The target is an HNH endonuclease.

Target sequence: MKHKRIMSKKTINEIRSTRCEICGQRTNIEPHHINTRGSGGGDIRENLIQLCTQCHINTHSGQYPTKDDCLNKVAEREGITYDEVYAINRRAMGYEV

Starting binder sequence: MIELLSENEDDKYVSLAYRLKKNGKYYRVYLSINKKNNKRQWFLVLDDDLDDPLAKYTKYSTEDLEEFVERALKEVFEFIEKQ

The two are predicted to dock like this:
């Protein structure tokens, strides 16, 4: 059976923010999938971070915020550890933890 | 069609986002100028898949904002035409 990525417009809408979760900028805040949709990343709180345009550019350029920086910020937001965020994402993508 | 979605400036960056339509598809183009080192970048994504860039380009230059936007959009359309 093929694993399907988790899809949830409800979760994407619930996690929306007026500020970039990395730098606090208020302009053009869009959801970013830390594990990409192409990699099987789901629409779960533990895989979504709200980024401004420049942070989006930077993360795609191997600059701050890195994937790990984003996961750490999400862990802080959700009140859990980085390892918990990582494991939740792995399970959501269909991997054994 | 080309639509400016946002333009923002702080002490480090000028950042812009455009939405454009070409060949029946919608795209987003993100542009930035790093004011401290003159790095100019653009990223092209599909409008419905912002997490996986189709293309990206970096150049160090002294172009003003209008010159950079003009060049970047030209480069983006050239990339799309080659697809």
């Amino acid at each position: 059976m093929k694993h399907k990525r988790i899809m949830s417009k409800k979760t994407i809408n619930e996690i929306r923010s007026t500020r970039c979760e990395i730098c606090g900028q208020r302009t053009n805040i869009e959801p970013h999938h830390i594990n990409t949709r192409g990699s099987g990343g789901g629409d779960i709180r533990e895989n979504l971070i709200q980024l401004c345009t420049q942070c989006h550019i930077n993360t795609h350029s191997g600059q701050y915020p890195t994937k790990d920086d984003c996961l750490n910020k999400v862990a802080e937001r959700e009140g859990i550890t980085y390892d918990e965020v990582y494991a939740i994402n792995r399970r959501a993508m269909g991997y054994e933890v | 069609m080309i639509e400016l979605l946002s333009e923002n400036e702080d002490d480090k960056y000028v950042s812009l986002a455009y939405r454009l339509k070409k060949n029946g598809k919608y795209y987003r183009v993100y542009l930035s100028i790093n004011k401290k080192n003159n790095k100019r970048q653009w990223f092209l994504v599909l409008d419905d898949d912002l997490d996986d860039p189709l293309a990206k380009y970096t150049k160090y230059s002294t172009e003003d904002l209008e010159e950079f936007v003009e060049r970047a959009l030209k480069e983006v359309f050239e990339f799309i035409e080659k697809q």

All structures and changes in binding described here are computational predictions, not experimental observations.

## Trial 1: D51T

Binder D51, in a loop, forms hydrogen bonds with target H32 and H33, including the H33 backbone. It also rests against H33 and makes a salt bridge with target R37. In terms of predicted binding, D51T makes the binder inferior to the starting design, which remains the incumbent. The variant cannot be placed reliably on the target, so its contacts are unknown. A neutral, branched threonine is probably a poor replacement for a carboxylate among these histidine and arginine partners.

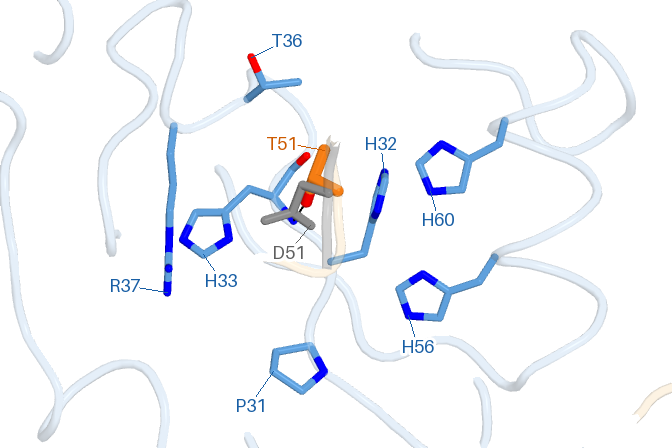
Binder substitution D51T, with the old side chain in gray, the new one in orange, and target P31, H32, H33, T36, R37, H56 and H60 in blue. The close-ups each come from a single predicted structure, whose polar contacts are dashed; the description keeps to bonds found in a majority of the models.

## Trial 2: V45M

Binder V45 lies on strand 4 and has no persistent contact with the target. The V45M variant is predicted to perform better against the target than the incumbent, and replaces it. M45 also lacks a persistent contact, but the interface shifts: the binder L50 backbone gains a hydrogen bond to target H60, while binder N8 loses its packing against target T27 and binder Y30 its hydrogen bond to target E30. The benefit may be indirect, with the longer nonpolar side chain helping to position the nearby loop.

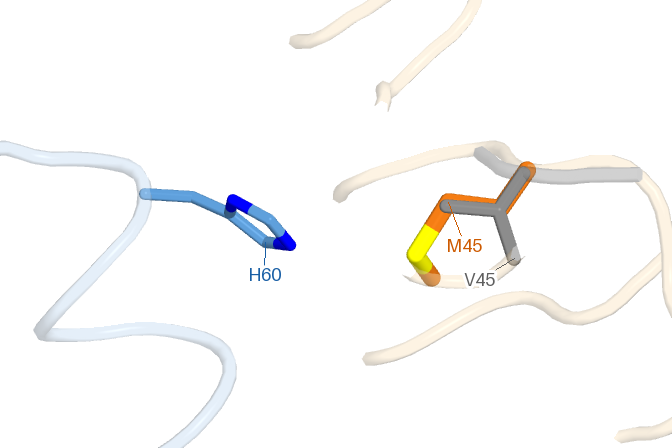
Binder substitution V45M, shown with target H60.

## Trial 3: T62S

Binder T62 is a loop residue without a regular partner on the target. Carrying T62S, the modelled complex appears about as stable as that of the incumbent, and the substitution is not kept. S62 likewise does not engage the target. The hydrogen bond from binder N8 to target Q25 disappears at no evident cost, suggesting that it contributes little.

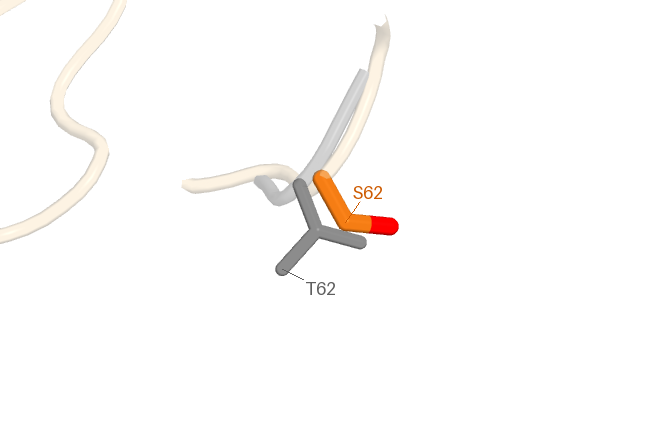
Binder substitution T62S, with no target residue near enough to be drawn.

## Trial 4: D51T

D51T is now made in the V45M background. Here binder D51 hydrogen-bonds to target H32, H33 and the H33 backbone, lies against H33 and T36, and pairs with the charge of R37. The predicted call is greatly weakened binding relative to the incumbent, so D51 stays.

T51 preserves the packing and the bond to the target H33 backbone, but loses the other hydrogen bonds and the salt bridge. Binder N8 regains contact with target T27. Threonine thus seems able to occupy the site without supplying the polar interactions of aspartate.

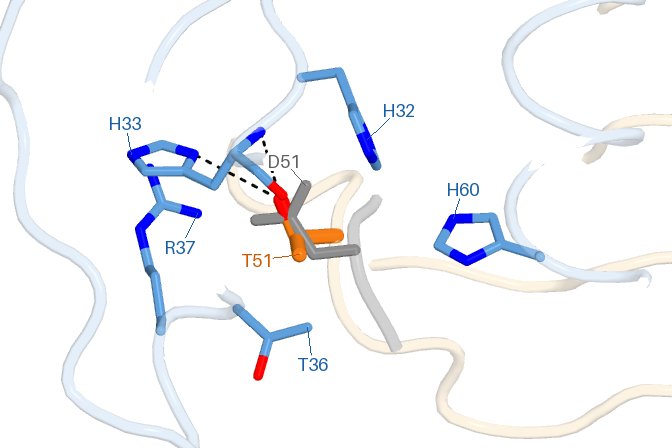
Binder substitution D51T, shown with target H32, H33, T36, R37 and H60.

## Trial 5: S6R

Binder S6, on strand 1, sits against target N28. The S6R substitution is made, and the computed outcome is a large decline in binding, so it is discarded. No dependable bound arrangement emerges for the variant. One possibility is that a long, positively charged side chain cannot be accommodated where the small serine meets the target.

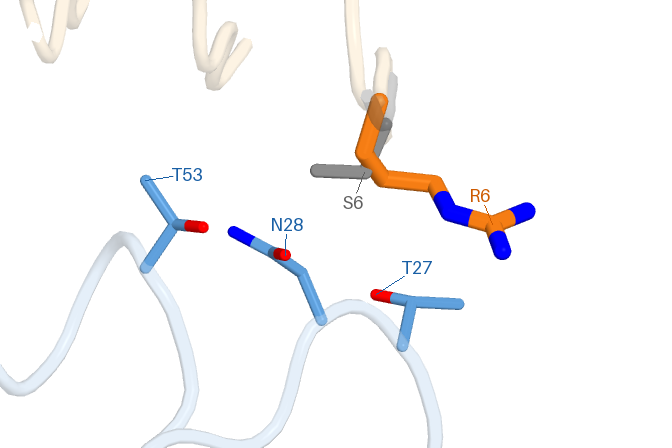
Binder substitution S6R, shown with target T27, N28 and T53.

## Trial 6: D48E

Binder loop residue D48 forms a hydrogen bond to target R37 through its backbone. In terms of expected binding, D48E leaves the binder on par with the incumbent and is not adopted. E48 only grazes R37, and binder N8 loses its hydrogen bond to target Q25. Either these bonds matter little, or keeping a negative charge in the loop is sufficient.

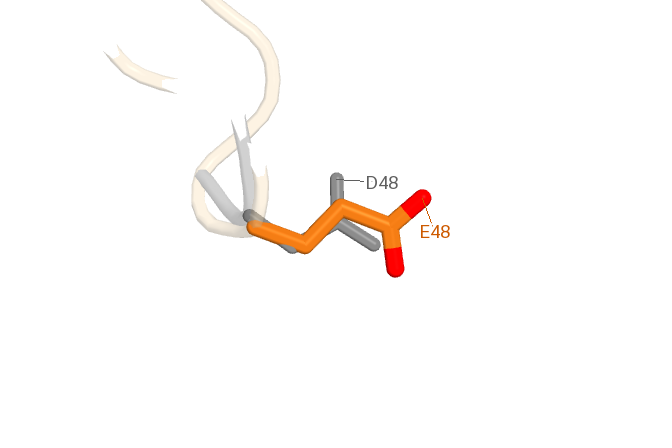
Binder substitution D48E, with no target residue close enough to appear.

## Trial 7: E75I

Binder E75 belongs to helix 1 and makes no sustained contact with the target. The E75I variant is predicted to outperform the incumbent, and V45M+E75I is carried forward. I75 makes no sustained contact either, but binder F43 gains packing against target S61, and binder D51 against target H32. Direct contacts at position 75 do not explain the gain, although a hydrophobic residue there might alter the binder's internal packing and hence its binding face.

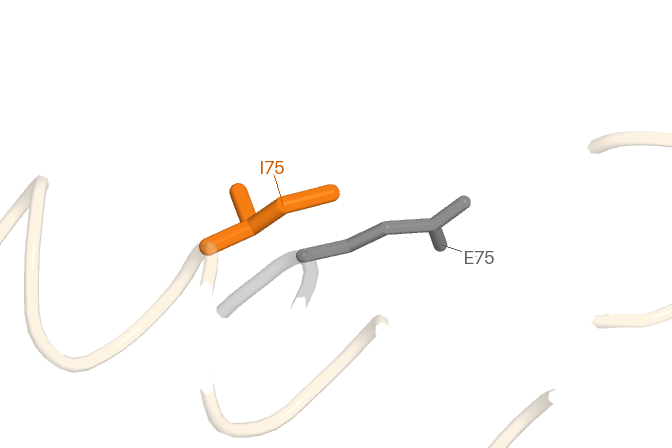
Binder substitution E75I, with no target residue within drawing range.

## Trial 8: Q41K

Binder Q41, on strand 4, lies against target I57 and hydrogen-bonds to target Q63. Carrying Q41K, the modelled complex appears far less stable than that of the incumbent, and Q41 is retained. The placement of the variant is too uncertain for contacts to be assigned. The neutral glutamine amide can both donate and accept hydrogen bonds, whereas lysine only donates and may bring an unfavorable charge next to the nonpolar I57.

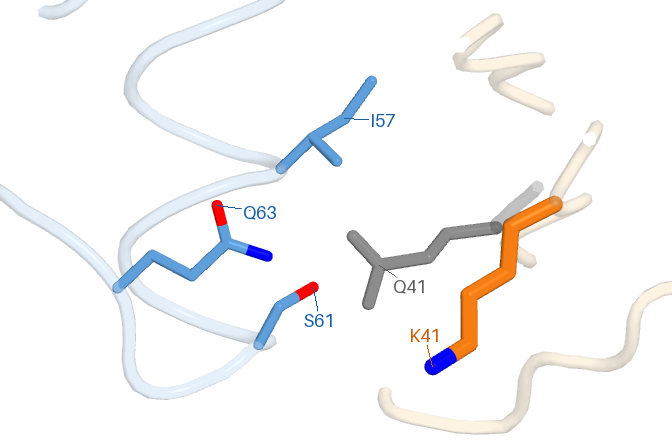
Binder substitution Q41K, shown with target I57, S61 and Q63.

## Trial 9: D52S

Binder loop residue D52 packs against target T36 and forms hydrogen bonds with it and with the target G38 backbone. For D52S, the predicted call is essentially unchanged binding, and the incumbent stands. S52 makes only glancing contact with target T36 and H60. The D52 bonds therefore seem to offer little net benefit, perhaps because water can satisfy the same groups.

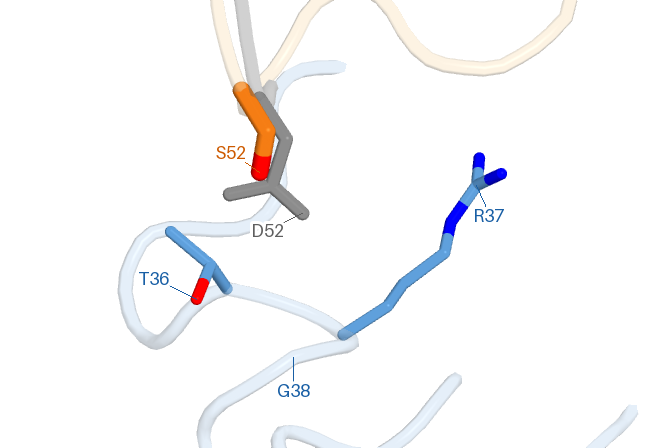
Binder substitution D52S, shown with target T36, R37 and G38.

## Trial 10: F43V

Binder F43, on strand 4, rests on the helical target residues I57, H60 and S61. With F43V, the computed outcome is an improvement in binding, and F43V+V45M+E75I becomes the incumbent.

V43 only brushes target I57 and H60. Elsewhere, binder S6 and S15 pack against target N28 and T53, respectively, and binder K39 gains a hydrogen bond to target Q63, while binder D52 loses its bond to the target G38 backbone. Removing the bulky ring plausibly lets the rest of the sheet settle more closely onto the target.

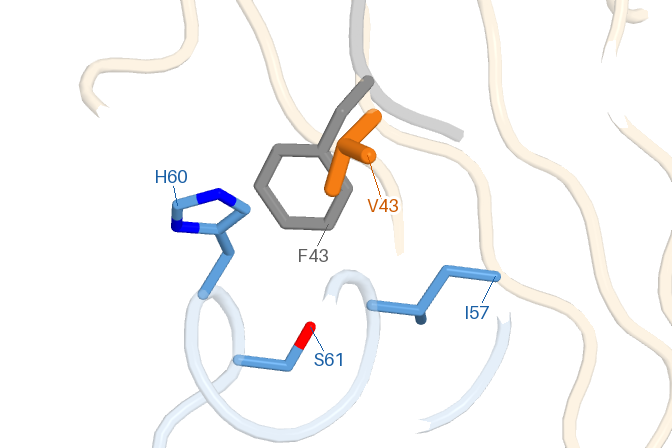
Binder substitution F43V, shown with target I57, H60 and S61.

## Trial 11: L50Y

Binder loop residue L50 contacts target E30, and its backbone hydrogen-bonds to target H60. In terms of predicted binding, L50Y makes the binder far inferior to the incumbent and is rejected.

Y50 keeps both interactions, and binder R28 gains a hydrogen bond to target N28 and packing against target E30. However, binder S6 and S15 lose their packing against target N28 and T53, and binder D51 loses its hydrogen bond to target H32. The large ring may push the binder into a less favorable position.

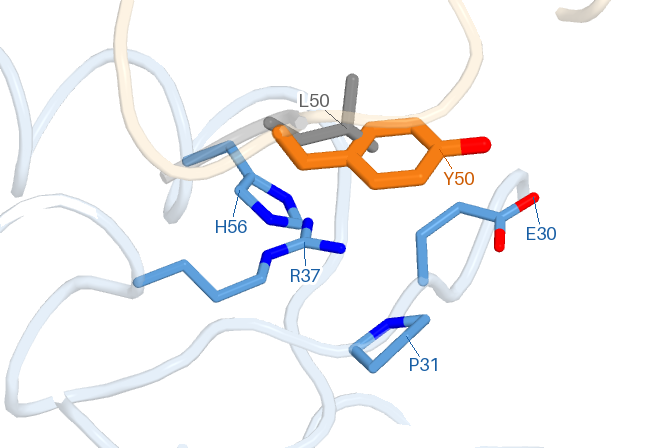
Binder substitution L50Y, shown with target E30, P31, R37 and H56.

## Trial 12: Y30F

Binder Y30, on strand 3, hydrogen-bonds to target N28 and lies across target T53, H56 and I57. The Y30F variant is predicted to perform on par with the incumbent, which is kept. F30 preserves the packing but lacks the hydrogen bond, and binder N8 gains one to target T27. The aromatic ring appears to matter more than its hydroxyl, although the new bond could be compensating.

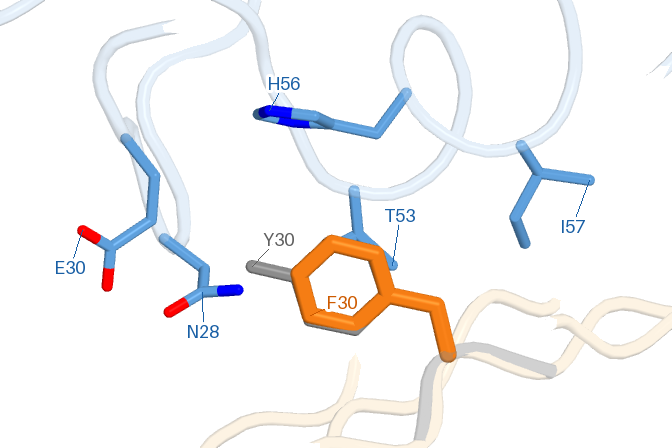
Binder substitution Y30F, shown with target N28, E30, T53, H56 and I57.

## Trial 13: N38H

Binder N38, on strand 4, does not consistently touch the target. Carrying N38H, the modelled complex appears about as stable as that of the incumbent, and the substitution is set aside. H38 finds no lasting target partner either, which probably accounts for the neutral result.

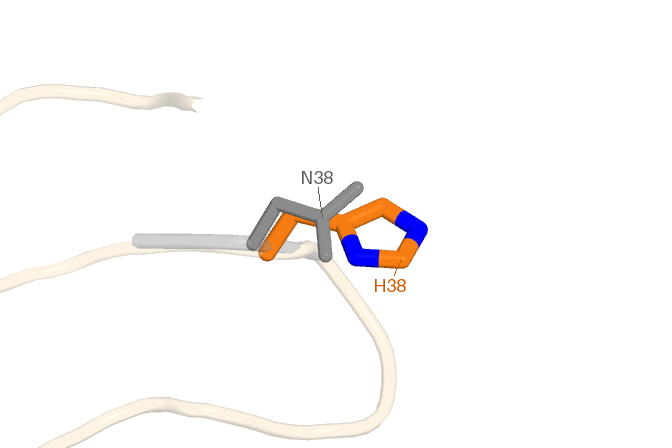
Binder substitution N38H, with no target residue near enough to be shown.

## Trial 14: S6A

In the incumbent, binder S6 on strand 1 rests against target N28. For S6A, the predicted call is about the same binding, and serine is retained. A6 makes the same contact with N28. Taken with S6R, this suggests that the position needs a small side chain but does not depend on a hydroxyl.

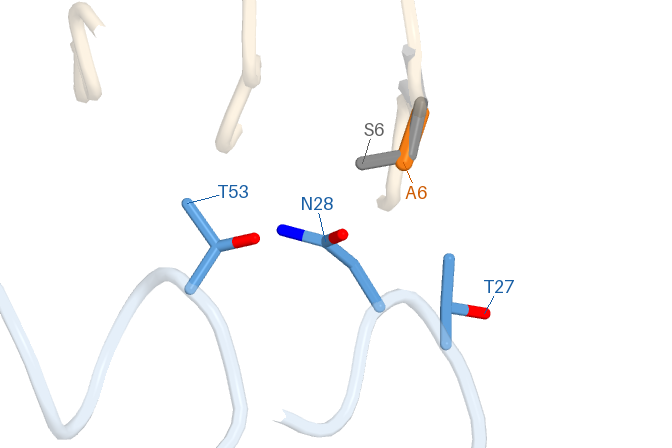
Binder substitution S6A, shown with target T27, N28 and T53.

## Trial 15: L50F

Binder L50 meets target E30 through packing and target H60 through a backbone hydrogen bond. With L50F, the computed outcome is a decline in binding, and leucine stays.

F50 keeps these interactions and also reaches target H56. As with tyrosine, however, binder S6 and S15 lose their packing against target N28 and T53, and binder D51 no longer hydrogen-bonds to target H32. The shared losses suggest that aromatic bulk at this loop position disturbs the wider interface, outweighing any local gain.

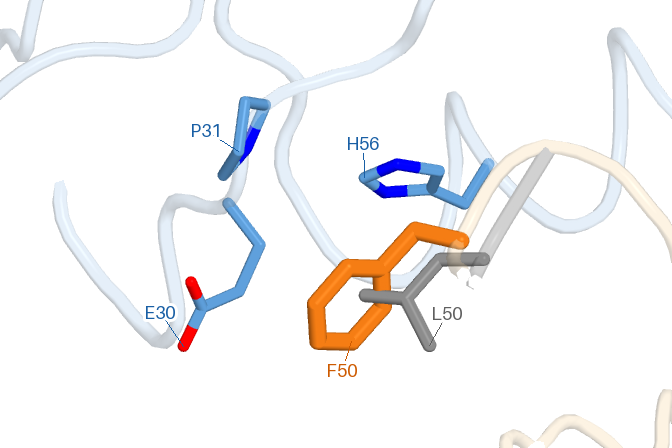
Binder substitution L50F, shown with target E30, P31 and H56.

## Trial 16: R28S

Binder R28, on strand 3, forms a salt bridge with target E30. In terms of expected binding, R28S makes the binder far inferior to the incumbent and is not carried forward. S28 has no stable contact with the target, and binder S15 loses its packing against target T53. Serine has neither the reach nor the charge to pair with the glutamate, so loss of the salt bridge is the likely cause.

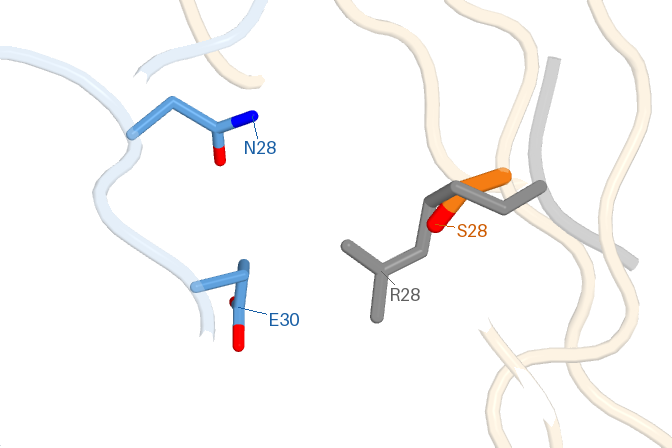
Binder substitution R28S, shown with target N28 and E30.

## Trial 17: L31M

Binder L31, on strand 3, makes only marginal contact with target I57. The L31M variant is predicted to perform about as well as the incumbent, which remains in place. M31 touches I57 just as lightly. Exchanging nonpolar side chains of similar size presumably changes little at a position so loosely involved in the interface.

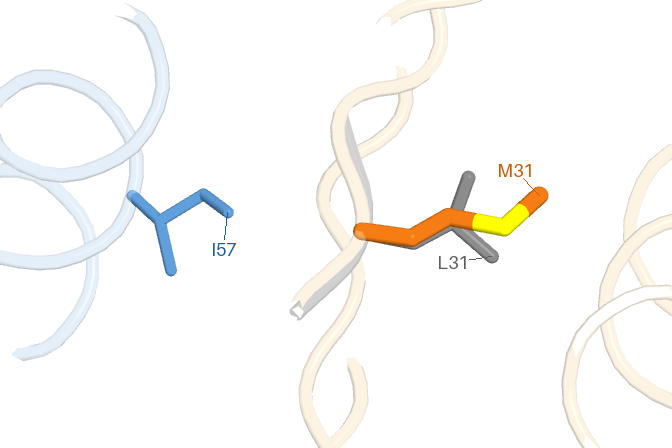
Binder substitution L31M, shown with target I57.

## Trial 18: M45A

In the incumbent, binder M45 on strand 4 lightly touches target H60. Carrying M45A, the modelled complex appears less stable, and methionine is kept. A45 has no persistent target contact, and binder S6 and S15 lose their packing against target N28 and T53. As with the earlier gain over valine, this points to a supporting role that shorter side chains fill less well.

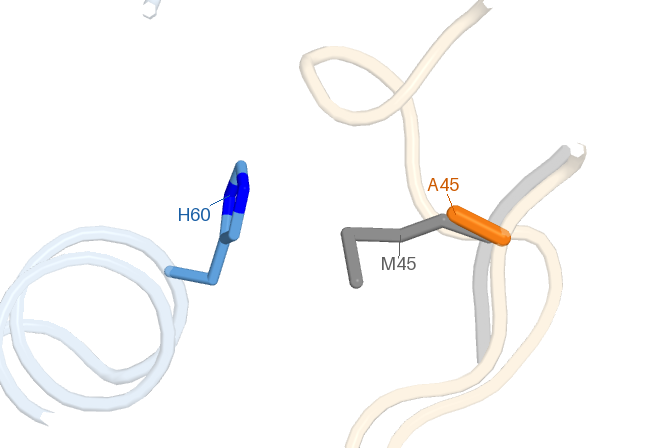
Binder substitution M45A, shown with target H60.

## Trial 19: M45Q

M45Q replaces the same binder methionine, which just reaches target H60, with a polar residue of similar length. The predicted call is greatly weakened binding, and the incumbent is unchanged.

Q45 forms a hydrogen bond to target H60, and binder Y30 switches its hydrogen bond from target N28 to E30. Binder S15 loses its packing against target T53, and binder D51 its hydrogen bond to target H32. Together with valine and alanine, glutamine suggests that position 45 needs both length and nonpolar character, and that a new hydrogen bond does not make up for the accompanying rearrangement.

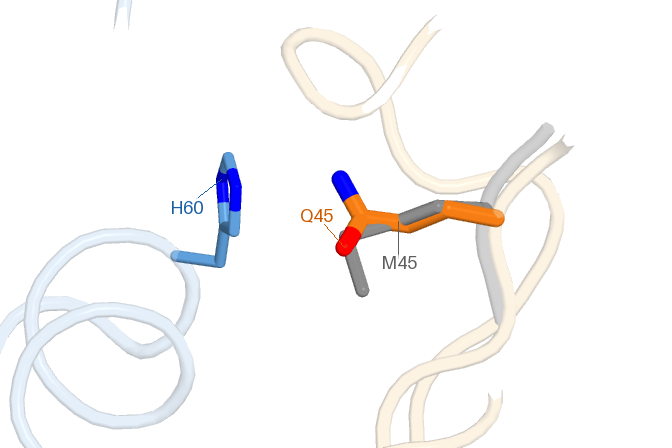
Binder substitution M45Q, shown with target H60.

## Final design

The best design is F43V+V45M+E75I. It is predicted to bind far better than the starting design, and its interface is modelled with confidence.

Final binder sequence: MIELLSENEDDKYVSLAYRLKKNGKYYRVYLSINKKNNKRQWVLMLDDDLDDPLAKYTKYSTEDLEEFVERALKIVFEFIEKQ

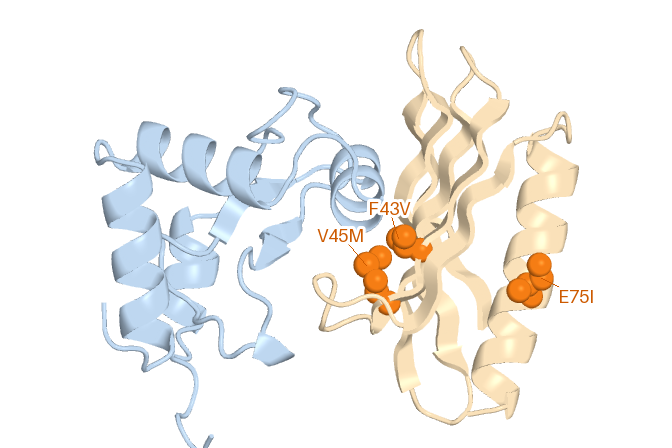
The whole final complex, with the target in pale blue, the binder in pale orange, and the side chains changed by F43V+V45M+E75I as orange spheres.

## What the predictions favor

The predictions favor a binder whose sheet covers the target's helical residues from T53 to S61 while a loop engages target H32, H33, T36 and R37. The polar binder residues with the clearest support are an aspartate at 51 for target H32 and H33, an arginine at 28 for target E30, and a glutamine at 41 for target I57, S61 and Q63. At binder position 30, either tyrosine or phenylalanine packs against target T53, H56 and I57. Binder Y13, S15 and S32 meet target Q54, and binder P53 and K56 meet target H60, but these positions are untested.

Around these contacts, fit appears to matter more than added bulk. The favored binder has serine or alanine at 6, valine rather than phenylalanine at 43, leucine at 50, methionine at 45 and isoleucine at 75. The retained substitutions make little or no direct contact with the target, so their predicted benefit is probably indirect.

The predictions argue against threonine at binder position 51, serine at 28, lysine at 41, arginine at 6, aromatic rings at 50, and short or polar side chains at 45. They also caution against gaining a local contact at the expense of the packing of binder S15 against target T53 and the hydrogen bond from binder D51 to target H32.